A lone tryptophan sits among leucines and a phenylalanine on the helical surface of ribonuclease VapC from Actinomycetes. This patch and its more polar rim are the target site for a 90-residue minibinder.

Target sequence: MIVVDASVWVDLLRGVLPSGYADRIRIAGCVSPPHVDFEVGSALIRLARRGELEFDQARELIAAFSTHPVERIREPVDSVTAVGMIDNATYADAGYIALAQRLACPLMTLDDGMQKAARIHGVEVMGASG

Starting binder: PSFEEKFAAYGKKLLAGTVTEAEAREIISVLIEYSDERIRQAEEALPEEGEPALRTKHRFEFFREIFKINKERLAKNADKLKDLFFEAFS

A model of the two together, with the target as the first chain:
């Protein structure tokens, strides 16, 4: 099981995810906290505002991700655990790290800052396969 | 030829790195068409199967949108097309 952040989902949705990450998602199974939906949406809308994606296309990708069967998991305690991580991460990023810590599973993210913060808090960072 | 035969042939070409941009566009069009068929079959199965059929429907809708929206980018990057092909259909 792997906790997967929005950066990975966005790059998958855009067809630009680096090689090997998709294999890890397929084999290991994945979960995300529920705020992943708004982070994916925010990123896709930002791309549309920059003209890198049509607005209707961003809406279609958001809709497709909203029903994707990835399990959205959180417990209220994760919000408290995440407070202890804000010296090294945004609170939203800390939400992924807190979930991975509680589930005792790796975190997958393309964001170097989140990778560093995860390691500081004893969470393994899952890289690409082979 | 059947979808299974087409997928075996496409998989071979993608793994070998011998896919041209024109062939990649053809592969993407066939994958979209197959996704639509799998969605239809899952919808027909919903009354009997319930949640498993719904998960299948949503899974193929997800990949169909990726292929539709990113067709030009994927046609020009066979490695990314390969990754999505095996993620979606293996």
């Amino acid at each position: 099981m792997i906790v997967v952040d929005a950066s990975v989902w966005v790059d998958l949705l855009r067809g630009v995810l680096p090689s090997g990450y998709a294999d890890r998602i397929r084999i290991a199974g994945c979960v995300s906290p529920p705020h992943v939906d708004f982070e994916v949406g925010s990123a896709l809308i930002r791309l549309a505002r920059r003209g890198e994606l049509e607005f209707d296309q961003a809406r279609e990708l958001i809709a497709a991700f909203s029903t994707h069967p990835v399990e959205r998991i959180r417990e209220p305690v994760d919000s408290v655990t995440a407070v202890g991580m804000i010296d090294n991460a945004t609170y939203a990023d800390a939400g992924y790290i807190a979930l991975a810590q509680r589930l005792a599973c790796p975190l997958m993210t393309l964001d170097d800052g989140m990778q560093k913060a995860a390691r500081i808090h004893g969470v393994e960072v899952m890289g690409a396969s082979g | 030829p059947s979808f299974e035969e087409k997928f075996a042939a496409y998989g071979k070409k993608l793994l070998a790195g011998t896919v041209t941009e024109a062939e990649a566009r053809e592969i993407i069009s066939v994958l979209i068409e197959y996704s639509d068929e799998r969605i239809r079959q899952a919808e027909e199965a919903l009354p009997e199967e319930g949640e498993p059929a719904l998960r299948t429907k949503h899974r193929f809708e997800f990949f169909r949108e990726i292929f539709k929206i990113n067709k030009e980018r994927l046609a020009k990057n066979a490695d990314k097309l390969k990754d999505l092909f095996f993620e979606a259909f293996s």

All structures and binding outcomes here are computed predictions, not measurements.

In the starting model, binder helix 3 lays F62, I66 and I69 across the patch, while H58, N70 and R73 hydrogen-bond to the target backbone. Helix 4 meets the target loop running from V16 to S19. Each mutant is made from, and compared with, the best design so far, called the template.

## Mutant 1: E65A

The thing to know about E65A is that it is predicted to strengthen the interaction. On binder helix 3, E65 rests against target A64 but holds its negative charge near target E60. Alanine only grazes this surface. Binder K68 now forms a salt bridge with E60, and binder I69 settles against the same residue. Removing the repulsion probably lets E60 pair with better partners. E65A enters the template.

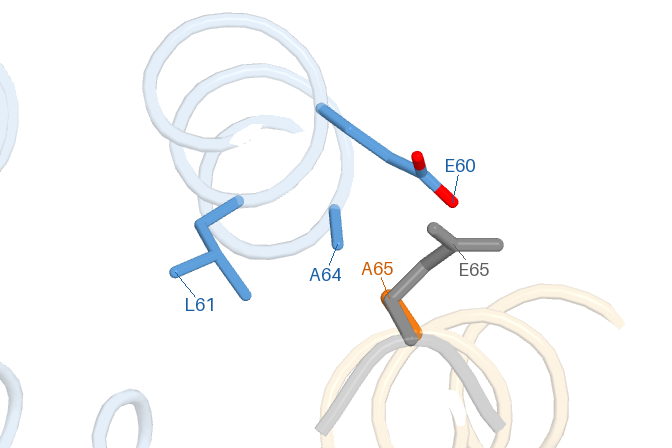
E65A beside target E60, L61 and A64, with the old side chain gray, the new one orange and target residues blue. These views use one predicted model apiece and draw its polar contacts as dashes; only those that persist from model to model count as bonds in the text.

## Mutant 2: F89L

F89L seems, in the model, to enhance affinity. Neither side chain at this helix 4 position keeps a steady contact with the target. Elsewhere, binder F62 picks up contact with target W9, and binder D83 loses its hydrogen bond to target S19. The effect may come indirectly through the binder's own packing, but the contacts do not establish a cause. F89L is carried forward.

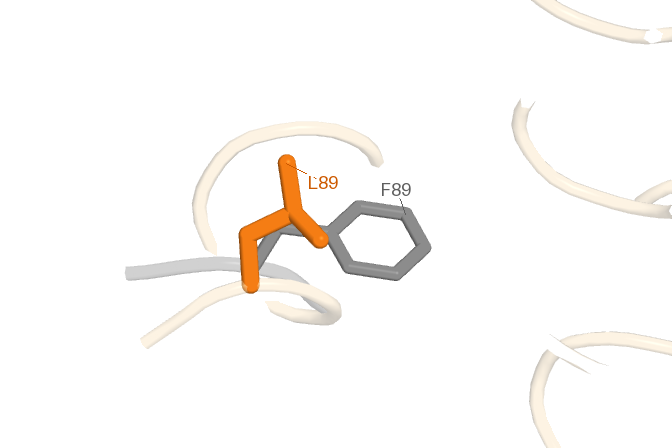
F89L, with no target residue near enough to be drawn.

## Mutant 3: K80F

Assuming the binder acquires K80F, the complex is expected to be far less stable. K80 on helix 4 lies along target V16 and L17. Phenylalanine keeps L17 but trades V16 for L12 and G15, and binder N70, D83 and E87 also find new contacts. A rigid ring may force an awkward fit against the loop, though the added contacts give no clear reason for so large a drop. The template keeps K80.

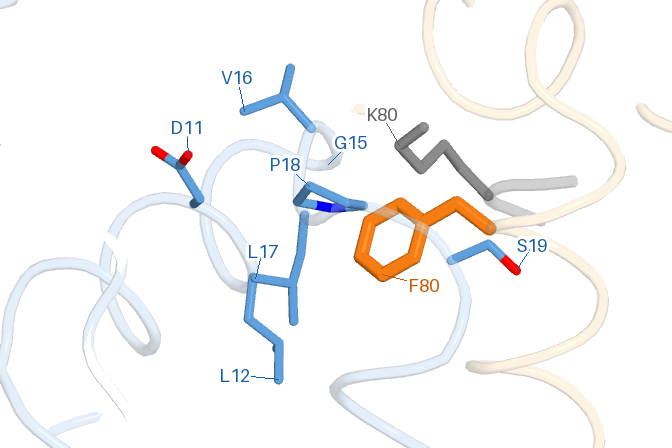
K80F with target L12 and the loop from G15 to S19.

## Mutant 4: L84K

The modeled complex suggests that L84K, versus the template, greatly loosens binding. L84 on helix 4 only brushes target L12 and G15, and lysine brushes L12 alone. The larger losses are on helix 3: R55 leaves target P69, H58 loses its bond to the target T67 backbone, and F62 leaves target W9. A charge in this nonpolar spot plausibly disturbs how the helices sit together. L84 stays.

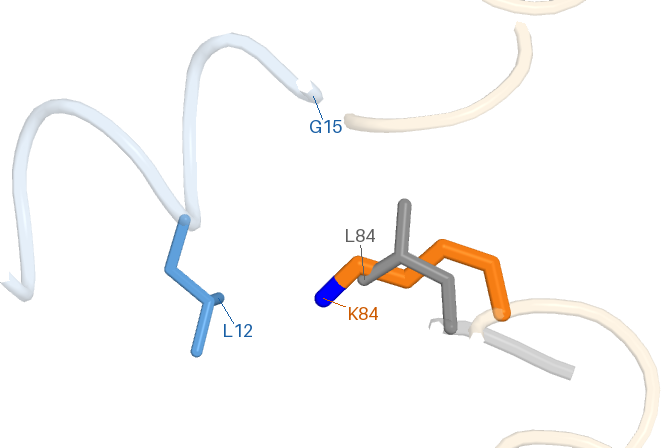
L84K near target L12 and G15.

## Mutant 5: H58E

Here's what H58E does to this binder: it sharply lowers predicted affinity. H58 on helix 3 leans on target T67 and hydrogen-bonds to its backbone. Glutamate still touches T67 but makes no such bond, while binder F62 loses target W9 and binder I66 loses target L12. A flexible, charged side chain appears to be a poor substitute for the ring beside this hydrophobic patch. The change is dropped.

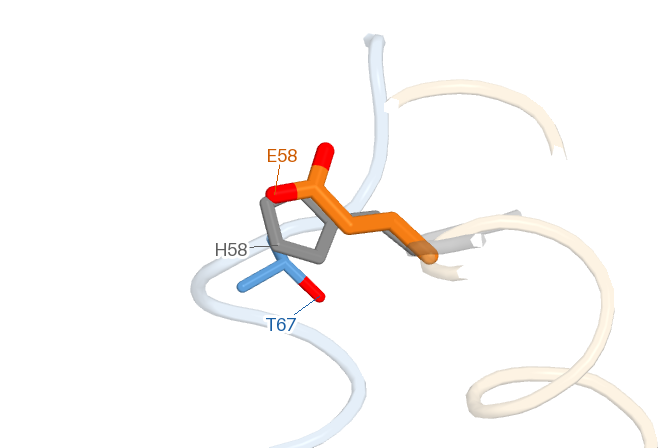
H58E next to target T67.

## Mutant 6: R73Q

The thing to know about R73Q is that it leaves the predicted interaction about as it is. R73 on helix 3 bonds to the backbone of target R14 and touches V16, but sits near R14's positive charge. Glutamine keeps the bond and sheds both the repulsion and the V16 contact, while binder D83 regains its bond to target S19. Gains and losses may cancel. The template retains R73.

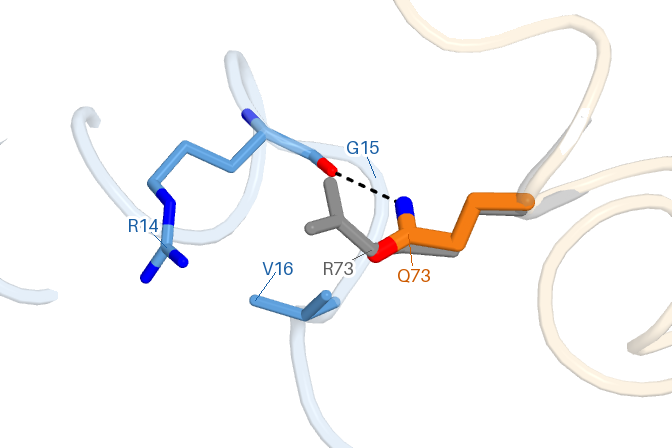
R73Q alongside target R14, G15 and V16.

## Mutant 7: R59V

R59V seems to enhance computed affinity. The arginine on helix 3 hardly reaches target P69, whereas valine sits against the proline ring. A compact nonpolar side chain probably suits that ring better than a long, charged one. Binder E87 also comes into contact with target R26, while binder F62 gives up target A64. R59V joins E65A+F89L in the template.

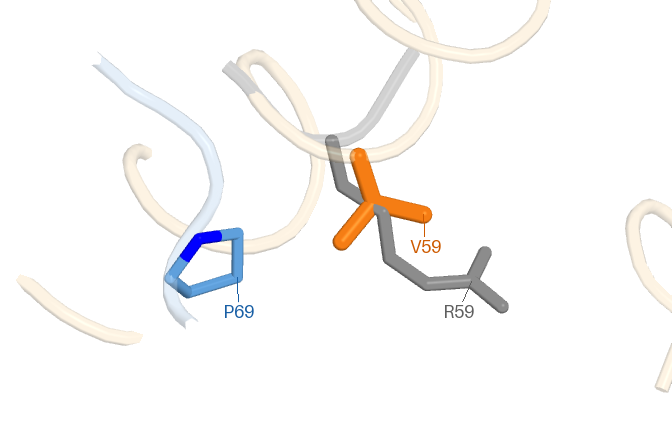
R59V beside target P69.

## Mutant 8: N70D

With N70D in the binder, the complex is predicted to be much less stable. N70 on helix 3 hydrogen-bonds to the backbone of target L13 and lies against R14. The mutant cannot be placed reliably on the target, so its contacts are unknown. Asparagine's amide can donate a hydrogen bond to a backbone carbonyl, while aspartate would face that oxygen with a negative charge, a likely source of the loss. N70 stays.

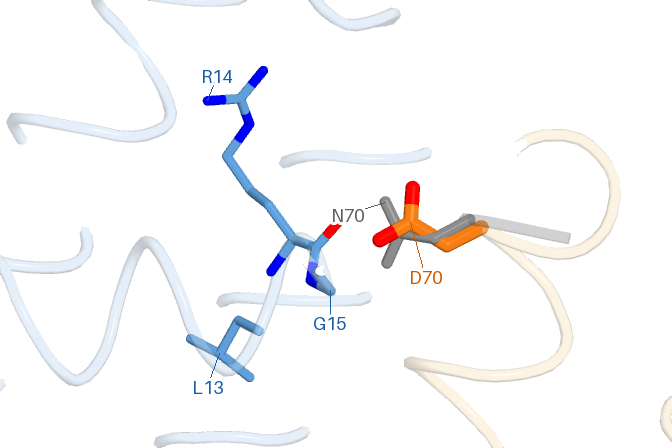
N70D with target L13, R14 and G15.

## Mutant 9: L74S

The modeled complex suggests that L74S binds far more loosely than the template. L74 on helix 3 covers target G15, and serine makes no lasting target contact. Glycine leaves the loop backbone open to close approach, and leucine presumably fills that space while also supporting the binder's fold. Binder R73 no longer sits near the like charge of target R14, but this does not compensate. The change is set aside.

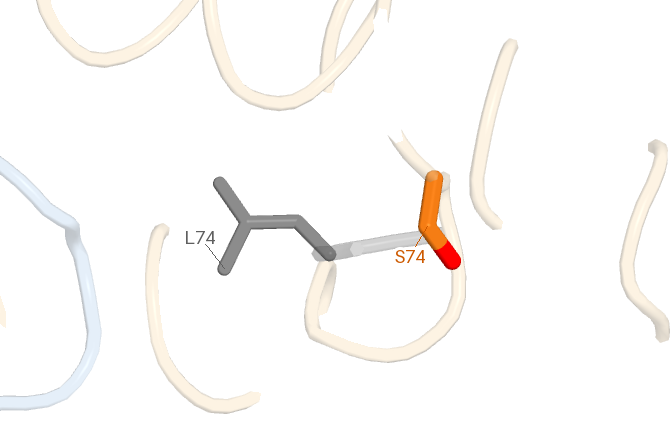
L74S, with the old binder laid onto the new pose and no target residue close enough to draw.

## Mutant 10: K80R

Here's what K80R does: it keeps predicted affinity about the same. Arginine preserves the charge and long flexible stem of lysine, and stays against target V16 while losing L17. That L17 contact therefore looks dispensable at this helix 4 position. The template is unchanged.

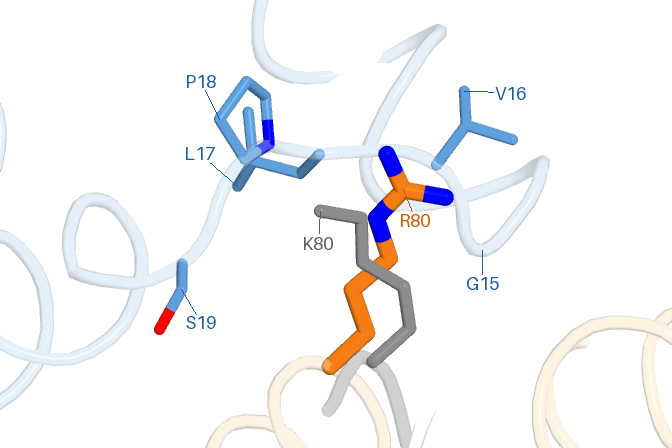
K80R along the target loop from G15 to S19.

## Mutant 11: K80T

The thing to know about K80T is that it leaves the modeled interaction essentially alone. Threonine merely skims target G15, V16 and L17, while binder N70 gains target G15 and binder D83 bonds to the target G20 backbone. Neither length nor positive charge seems required at position 80, which points to ring bulk or shape as the trouble with phenylalanine. K80 remains.

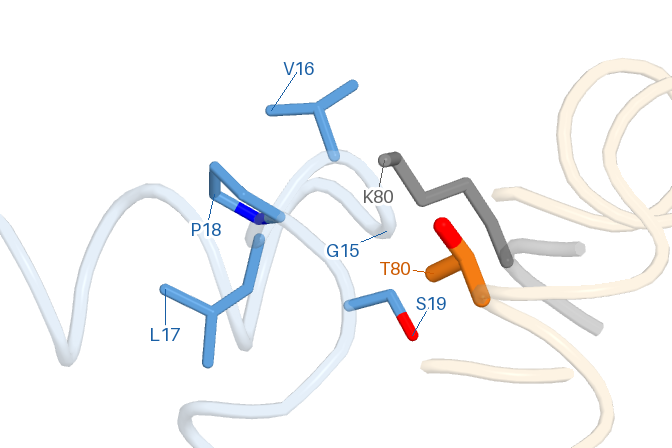
K80T near target G15, V16, L17, P18 and S19.

## Mutant 12: I66R

I66R seems to diminish predicted affinity severely. I66 on helix 3 nestles against target L12 and L13. Arginine touches both and even adds a hydrogen bond to the L12 backbone, but binder L74, K80 and E87 lose target G15, L17 and R26, respectively. The bond probably cannot repay the cost of crowding a large charged group between leucines. I66 is kept.

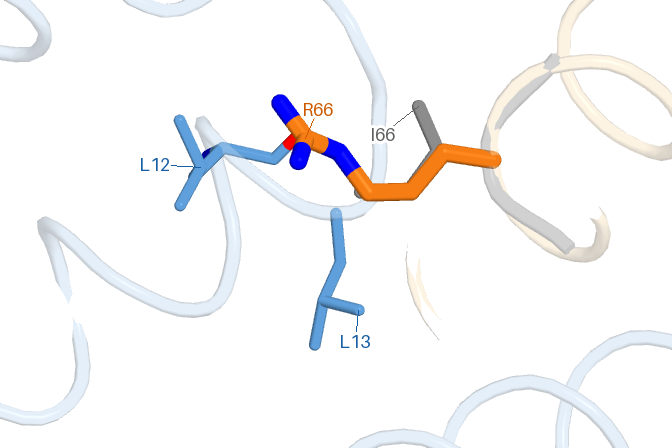
I66R against target L12 and L13.

## Mutant 13: L74Q

Assuming the binder acquires L74Q, the complex is expected to be far less stable. The model finds no dependable placement for this mutant, so nothing can be said about what replaces leucine's contact with target G15. Glutamine is much closer to leucine in size than serine is, yet both fare badly, suggesting that nonpolar character matters at position 74. The template keeps L74.

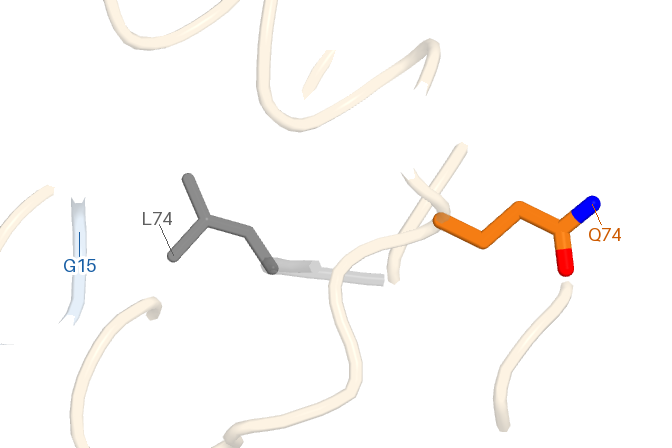
L74Q near target G15, with the mutant laid onto the earlier design's pose.

## Mutant 14: F62Y

The modeled complex suggests that F62Y, versus the template, loosens binding. F62 on helix 3 sits among target W9, L12, L13, F65 and H68. Tyrosine retains only L13 and H68, and binder I66 and E87 lose target L12 and R26, respectively. The added hydroxyl needs room and a polar partner, and likely keeps the ring from seating in this largely hydrophobic pocket. F62 stays.

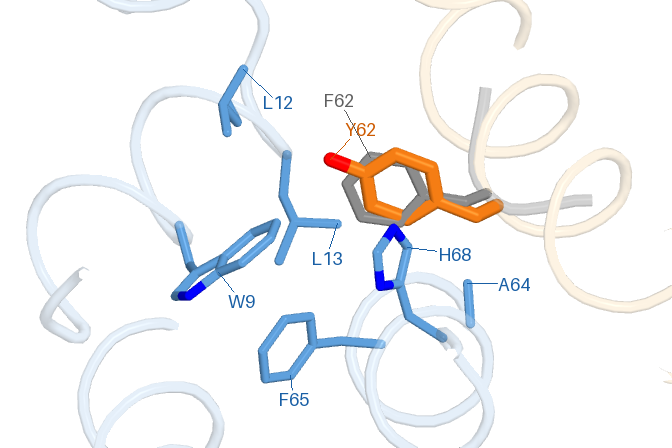
F62Y among target W9, L12, L13, A64, F65 and H68.

## Mutant 15: H58T

Here's what H58T does to this binder: it lowers computed affinity by a wide margin. Threonine preserves both the contact with target T67 and the bond to its backbone, and binder F62 regains target A64. These contacts do not explain the loss, but they indicate that the hydrogen bond alone is not enough at position 58. The change is not kept.

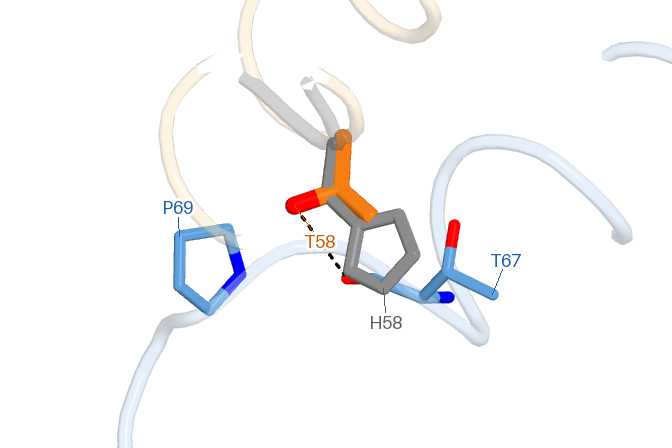
H58T beside target T67 and P69.

## Mutant 16: H58Y

The thing to know about H58Y is that predicted binding holds roughly steady. Tyrosine rests on target T67 without histidine's backbone bond. Binder A65 gains target E60, and binder E87 loses target R26. Since tyrosine is tolerated where glutamate and threonine are not, a flat aromatic ring appears to matter more here than the bond. The template retains H58.

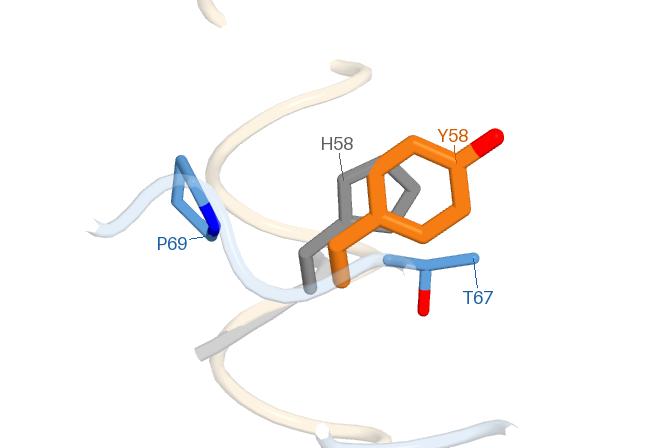
H58Y with target T67 and P69.

## Mutant 17: N70H

N70H seems, in the model, to diminish affinity. Histidine keeps the bond to the target L13 backbone and the contact with R14, but binder I66, L74 and K80 slip off target L12, G15 and L17, respectively. Its ability to donate a hydrogen bond may explain why it costs less than aspartate, while its larger ring may displace the neighbors. N70 is kept.

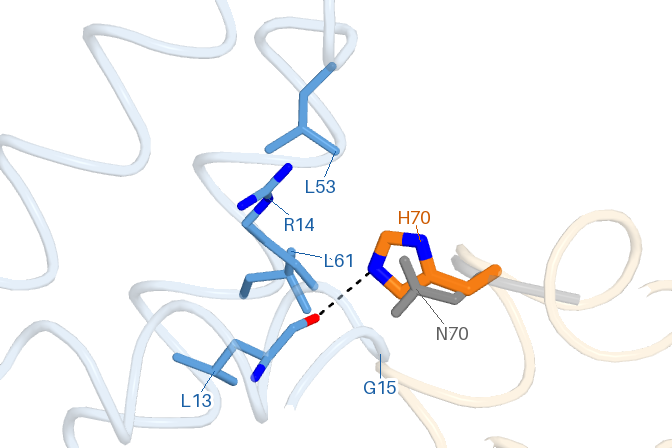
N70H among target L13, R14, G15, L53 and L61.

## Mutant 18: E87L

Assuming the binder acquires E87L, the complex is predicted to be more stable. E87 on helix 4 touches target R26 without forming a salt bridge. Leucine keeps that contact and reaches target L12 and I25, probably extending the hydrophobic interface onto helix 4. Binder K80 also gains a bond to the target L17 backbone, and binder D83 meets target A22. E87L is carried forward.

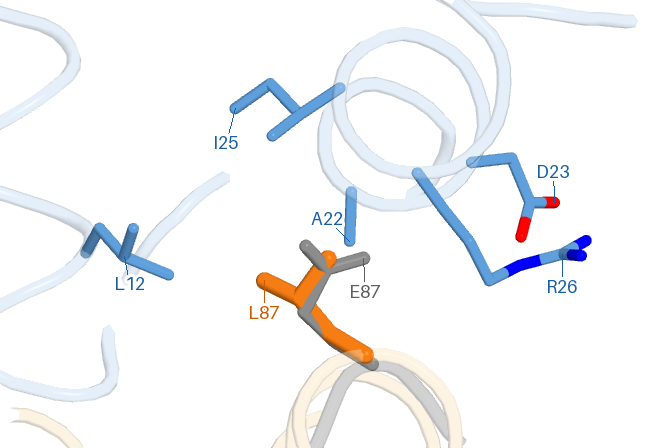
E87L with target L12, A22, D23, I25 and R26.

## The best design and what the target favors

The best design is E65A+F89L+R59V+E87L. It is predicted to bind far better than the start, and its interface is modeled with confidence.

Final binder: PSFEEKFAAYGKKLLAGTVTEAEAREIISVLIEYSDERIRQAEEALPEEGEPALRTKHVFEFFRAIFKINKERLAKNADKLKDLFFLALS

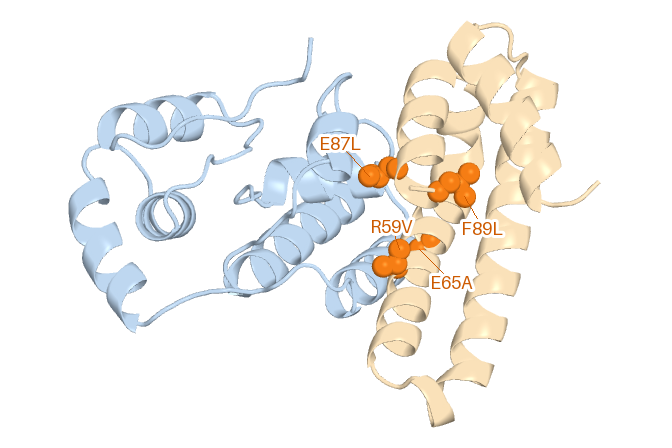
The whole final complex, with the target pale blue, the binder pale orange and side chains that differ from the start as orange spheres.

The predictions favor a nonpolar center on binder helix 3, with F62 in the pocket around target W9 and I66 on target L12 and L13. Around it they favor aliphatic side chains: binder V59 on target P69, L74 over target G15, and L87 against target L12, I25 and R26. Leucine is also preferred over the alternatives seen at binder positions 84 and 89, despite little or no direct contact.

At the rim, the models favor a small hydrogen-bond donor at binder position 70 for the target L13 backbone, and an aromatic ring at 58 against target T67. Small, neutral alanine at 65 leaves target E60 available to binder K68. Binder position 73 accepts arginine or glutamine, and 80 accepts lysine, arginine or threonine.

They disfavor acids at binder positions 58, 65 and 70, positive charge at 66 or 84, polar side chains at 74, a ring hydroxyl at 62 and phenylalanine at 80. Keeping or adding a hydrogen bond does not rescue predicted binding when the side chain otherwise suits its surroundings poorly.